Side-chain swaps in a minibinder against a bacterial HicB family antitoxin

A tryptophan on a β-strand marks the binding site on this bacterial antitoxin of the HicB toxin-antitoxin family. Beside it lies a helix bearing both acidic and nonpolar side chains. The binder is a helical protein of 87 residues. All structures and effects described here are computed predictions, and none has been measured.

Target sequence: MSDKYAYRVMWSEEDQEYVGLCAEFPSLSWLDKSQEAAFKGIRKLVAESIDDMKSHHETIPEPLSSKKFSGKFIVRVTPERHRELVLEAQENKVSLNRYVNDKLAGSGRRG

Starting binder: SEARYERYREKAVALLESAGISAEVIERVLEQAGPIVARLRGSPDRFKEELPEEVREKLSDDQIKKLLMLFLIMAQVEREMAEERAQ

This is the structural model for those sequences.
Amino acid sequence: MSDKYAYRVMWSEEDQEYVGLCAEFPSLSWLDKSQEAAFKGIRKLVAESIDDMKSHHETIPEPLSSKKFSGKFIVRVTPERHRELVLEAQENKVSLNRYVNDKLAGSGRRG
Amino acid sequence: SEARYERYREKAVALLESAGISAEVIERVLEQAGPIVARLRGSPDRFKEELPEEVREKLSDDQIKKLLMLFLIMAQVEREMAEERAQ
């Protein structure tokens, strides 16, 4: 289970060490002198947490790589934003769904 | 949860007791656990330097790493409980 988690290791200029991270456990980190030690450290830390959770029948985070994403989700916006999106979609002659998707796809490119 | 936090605190106490650390030093180390790991984020060498001399002398490097792991998980649980109360 934990071998499927999204681990990452990066250099921390602030700490002058490598930091091991796990997306499924965002509050855990392990700093060490090498990439390999940081990776081993964060894996052991997550494993310790999971073993305790299992032995007490607590819910374990599902690996992000295994989660099913339908592509459907609900977003709560202000009534004013909702009205604006509806009107803008009409002005652009597209559905609200398509208009919102165009906005999402473009946000990373307009830095 | 509070129960999960206490389970890890008990593991830390047991580790320190098994190494022969005095009750006074154990209490001091546990009181400083949160502040220490908030500053260090999990560096074993830095963590070791923050520990009382008695602990550094009596615990092996592997035991010190284990203690650090326990303190980091305790801190994670505290953050999760704080987030739950804020929702």

Each design applies one or more swaps to the template, meaning the best binder so far, and is compared with it. Swapped residues always belong to the binder.

1. L70->Y alters a helix 5 leucine that only grazes target E48. Predicted binding is improved, and the design becomes the template. The tyrosine also only grazes E48, so its contacts do not explain the gain. Elsewhere, binder Y8 adds a hydrogen bond to E48 and binder M69 packs against it, while binder K11 and K66 lose salt bridges.

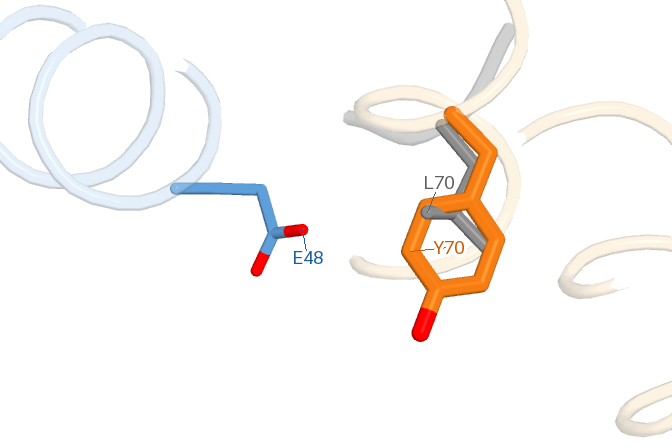
L70->Y beside target E48, with the old side chain in gray, the new one in orange and target residues in blue. The close-ups each come from a single predicted structure, whose polar contacts are dashed; the text goes by what most predictions agree on, which may be fewer bonds.

2. Y8->N/L68->W replaces a helix 1 tyrosine that hydrogen-bonds to target E48 and rests against E48 and D52, and a helix 5 leucine lying on target W30. The design scores far below the template. W68 still meets W30, but N8 hardly reaches D52. Losing the ring or crowding W30 could each be responsible.

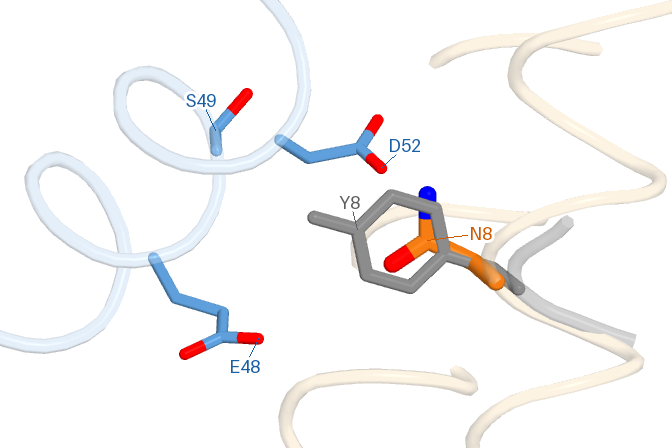
Y8->N with target E48, S49 and D52.

3. R7->Q removes a helix 1 arginine that forms salt bridges with target D52 and E58 and both hydrogen-bonds to and packs against target H56. The design is predicted to bind much more weakly. Q7 retains only the packing on H56, which suggests that this acidic patch needs a long, positively charged partner.

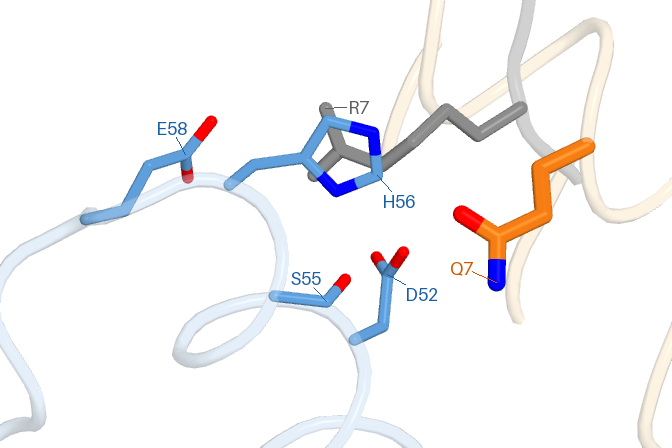
R7->Q with target D52, H56 and E58.

4. R7->E/L40->Q changes the same arginine and a helix 2 leucine that brushes target L31. The pair is predicted to be strongly deleterious. E7 hydrogen-bonds to target H56 but puts a negative charge near D52, and Q40 has no stable contact. The lost salt bridges and added repulsion are the likely cause, although Q40 may contribute.

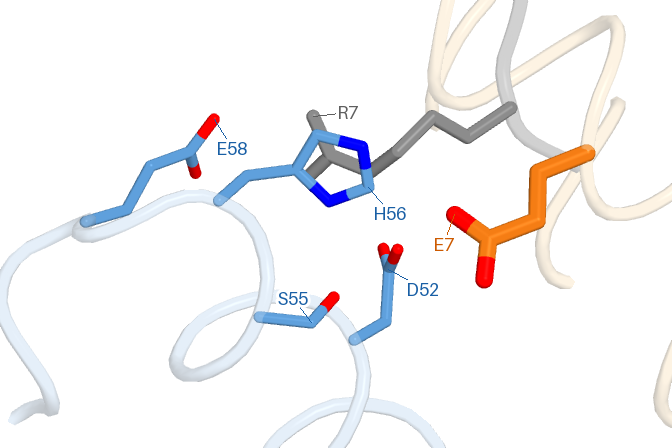
R7->E with target D52, H56 and E58.

5. R4->K/R7->E combines the charge reversal with a swap one helical turn away, where R4 hydrogen-bonds to target S49, pairs with D52 and lies against M53. Predicted binding is far weaker. The complex cannot be placed reliably, so no new contacts can be assigned. The loss of R7 may be explanation enough.

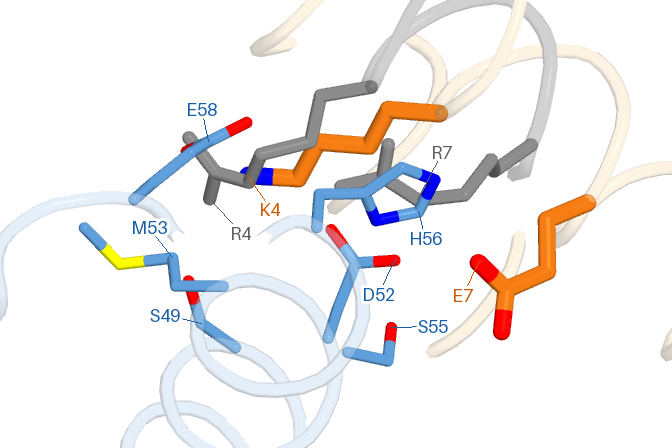
R4->K/R7->E with target S49, D52, M53, H56 and E58.

6. K65->D reverses the charge of a helix 5 lysine that leans on target W30. The swap is predicted to be neutral, and the template is kept. D65 still touches W30, so a positive charge appears unnecessary here.

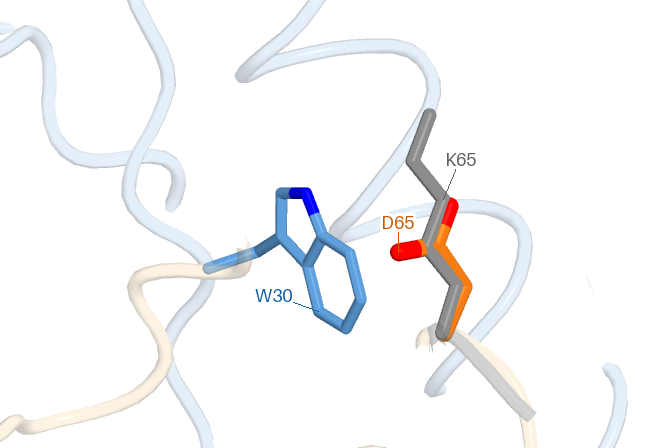
K65->D with target W30.

7. D45->E lengthens a helix 3 aspartate that sits near the like-charged target E17. Predicted binding is essentially unchanged, and the swap is not retained. E45 packs against target K33 and forms a salt bridge with it. Such a pair may be worth little if water competes for both charges.

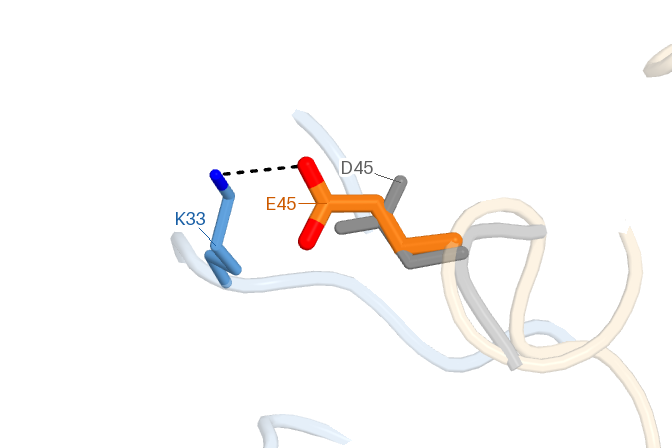
D45->E with target K33.

8. R41->Q replaces a loop arginine paired with target D15. The design scores level with the template and is set aside. Q41 hydrogen-bonds to target S29 instead. This may offset the lost bridge, or the bridge may matter little because binder R46 also engages D15.

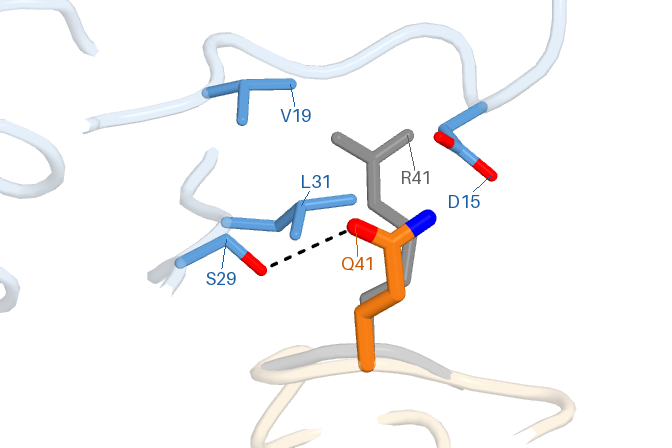
R41->Q with target D15, V19, S29 and L31.

9. M69->H/I73->M changes two helix 5 residues: M69 lies against target W30, K44, L45 and E48, and I73 against L45, E48 and S49. Predicted binding is reduced. H69 gains hydrogen bonds to E48 and S49 but leaves W30 and K44, while M73 shifts from L45 toward target L28. The polar contacts probably fail to replace the nonpolar packing, though neither swap can be blamed alone.

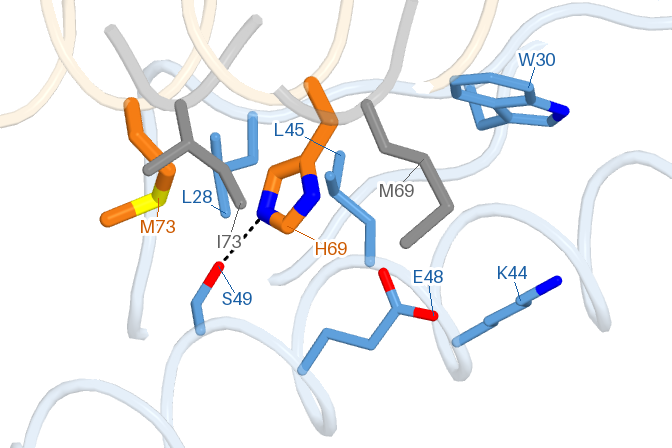
M69->H/I73->M with target L28, W30, K44, L45, E48 and S49.

10. R4->S/M69->V shortens the arginine that spans target S49, D52 and M53 and the methionine beside target W30 and L45. The design is predicted to bind far more weakly. S4 makes only a hydrogen bond to target E58, and V69 keeps its neighbors except K44. Smaller side chains plausibly fill both places less well, but their effects cannot be separated.

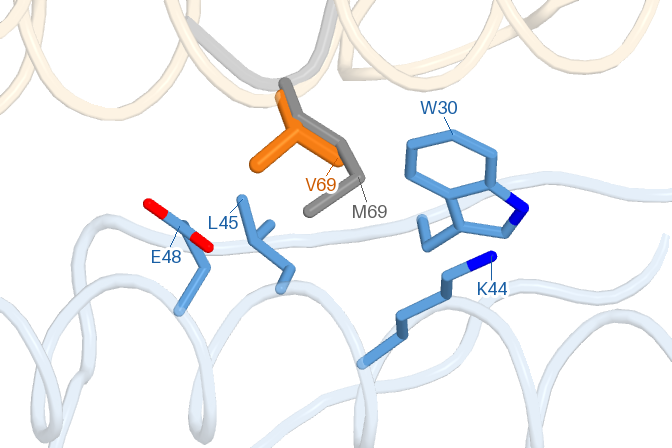
M69->V with target W30, K44, L45 and E48.

11. K11->Q removes the charge from a helix 1 lysine at the fringe of target E48 and D52. The design scores below the template. Q11 just grazes E48, and binder Y8 loses a hydrogen bond to that glutamate. These small changes give no firm explanation.

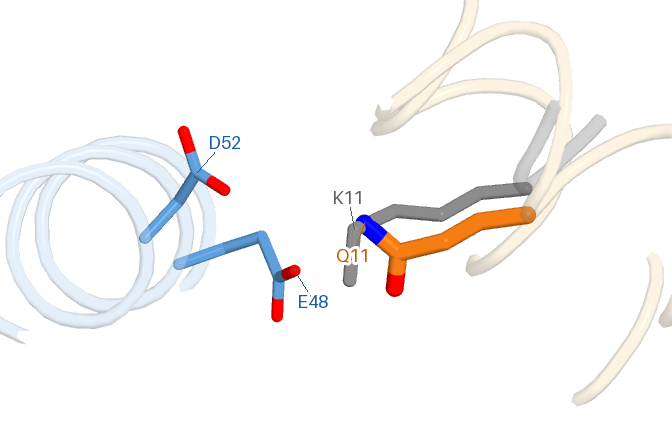
K11->Q with target E48 and D52.

12. K65->I/Q76->K alters the lysine on target W30 and a helix 5 glutamine resting on target S27 and L28. The pair is predicted to be deleterious. Both new residues keep the same neighbors, while binder R46 loses its bridge to target D15. A charge next to L28 may be costly to shield from water, but I65 could also be responsible.

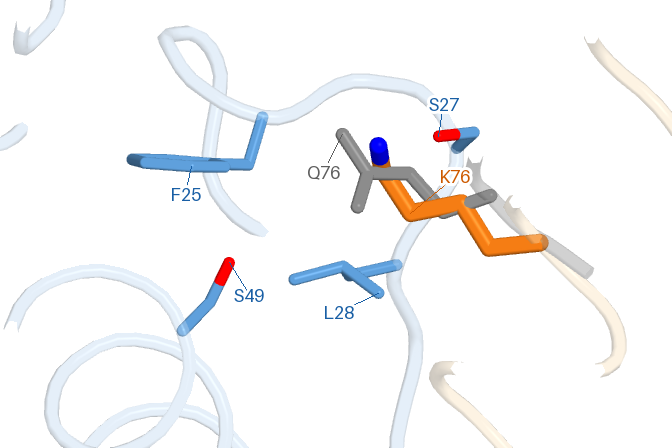
Q76->K with target F25, S27, L28 and S49.

13. Y8->F/K11->L removes the hydroxyl from the tyrosine bonded to target E48 and replaces the lysine at the edge of E48 and D52. Predicted binding is about the same, and the template stands. F8 packs on D52, L11 makes no lasting contact, and binder K66 regains its bridge to E48. Read with design 2, this hints that the ring matters more than its hydroxyl. It also shows that position 11 can do without a charge in this setting.

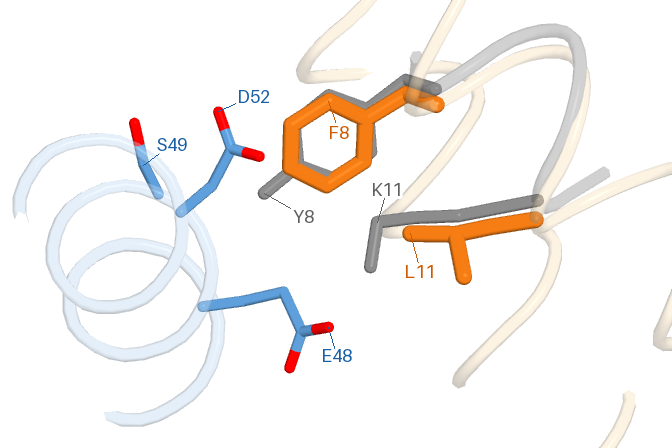
Y8->F/K11->L with target E48, S49 and D52.

14. R7->T places a short polar residue where arginine engages target D52, H56 and E58. Predicted binding is sharply reduced. T7 preserves both the hydrogen bond and the packing with H56, yet forms no salt bridge. As with glutamine and glutamate, the missing positive charge is the likeliest cause.

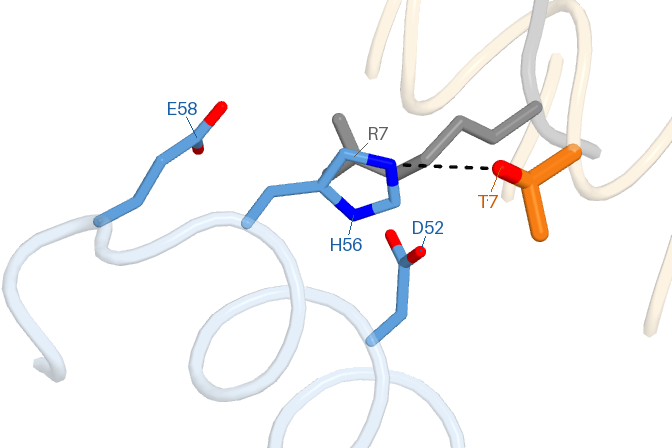
R7->T with target D52, H56 and E58.

15. K65->E/Q76->M revisits the lysine on target W30 and the glutamine on target S27 and L28. The design is predicted to bind more tightly and becomes the template. E65 stays on W30 and adds a salt bridge to target K44, perhaps because it reaches farther than aspartate. M76 extends its packing to target F25, a good chemical match for a flexible nonpolar chain. Either swap or both may account for the gain.

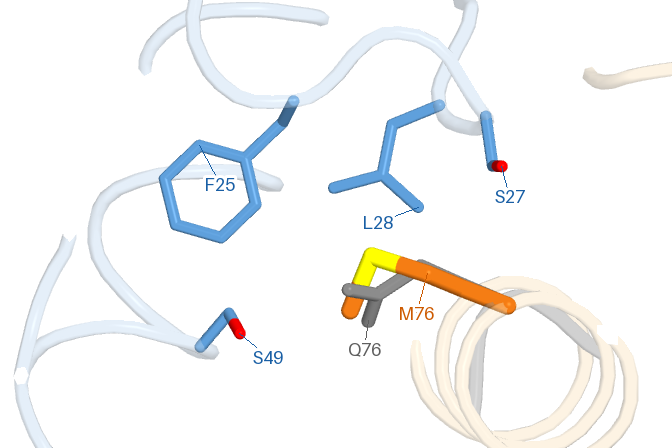
Q76->M with target F25, S27, L28 and S49.

16. R4->M/R46->K changes R4, which now contacts target S49, M53 and E58, and a helix 3 arginine paired with target D15. The combination is predicted to be neutral and is not kept. M4 packs along target S49, D52 and M53, while K46 bonds to the backbone of D15 and pairs with target E17. Length may count for more than charge at position 4.

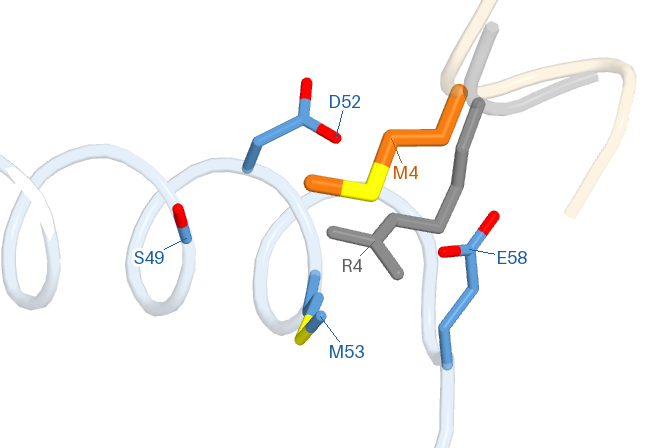
R4->M with target S49, D52, M53 and E58.

17. R46->K/L72->Q replaces the arginine paired with target D15 and a helix 5 leucine lying on target W30 and L45. The design scores on a par with the template, which is retained. K46 bridges to target D15 and E17. Q72 leaves W30 but stays on L45 and hydrogen-bonds to the backbone of target S29, which may compensate for the lost packing.

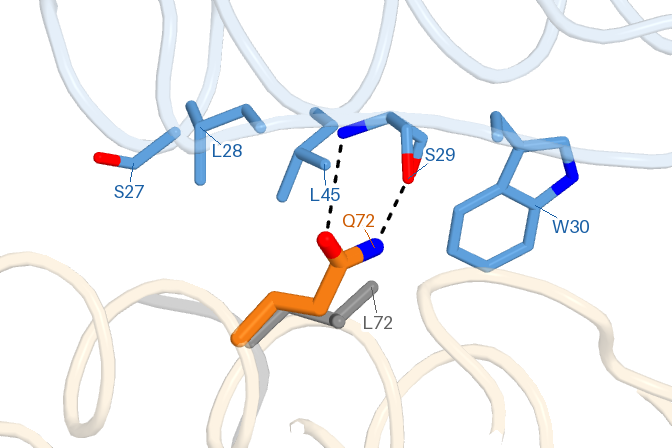
L72->Q with target S27, L28, S29, W30 and L45.

The best binder is design 15, which carries L70->Y/K65->E/Q76->M. It scores far above the starting binder, and its interface is predicted with confidence.

Final binder: SEARYERYREKAVALLESAGISAEVIERVLEQAGPIVARLRGSPDRFKEELPEEVREKLSDDQIEKLLMYFLIMAMVEREMAEERAQ

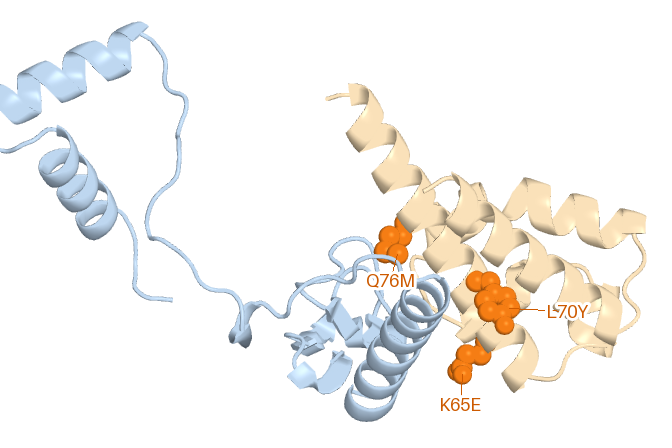
The final complex, with the target in pale blue, the binder in pale orange and side chains that differ from the start as orange spheres.

The predictions most clearly favor arginine at binder position 7, facing target D52, H56 and E58. Nearby, they appear to favor a long side chain at 4 and an aromatic ring at 8. Along helix 5, they favor nonpolar packing on target W30 and L45, with methionine at 69 and isoleucine at 73. The best combination adds glutamate at 65 near target K44, methionine at 76 toward target F25 and L28, and tyrosine at 70, whose benefit remains unexplained. Binder positions 41, 45 and 46 tolerate the polar alternatives tried.

The predictions argue against neutral or acidic residues at 7 and against glutamine at 11. On the weaker evidence of paired swaps, they also disfavor short side chains at 4 and 8, tryptophan at 68, histidine or valine at 69, and lysine at 76.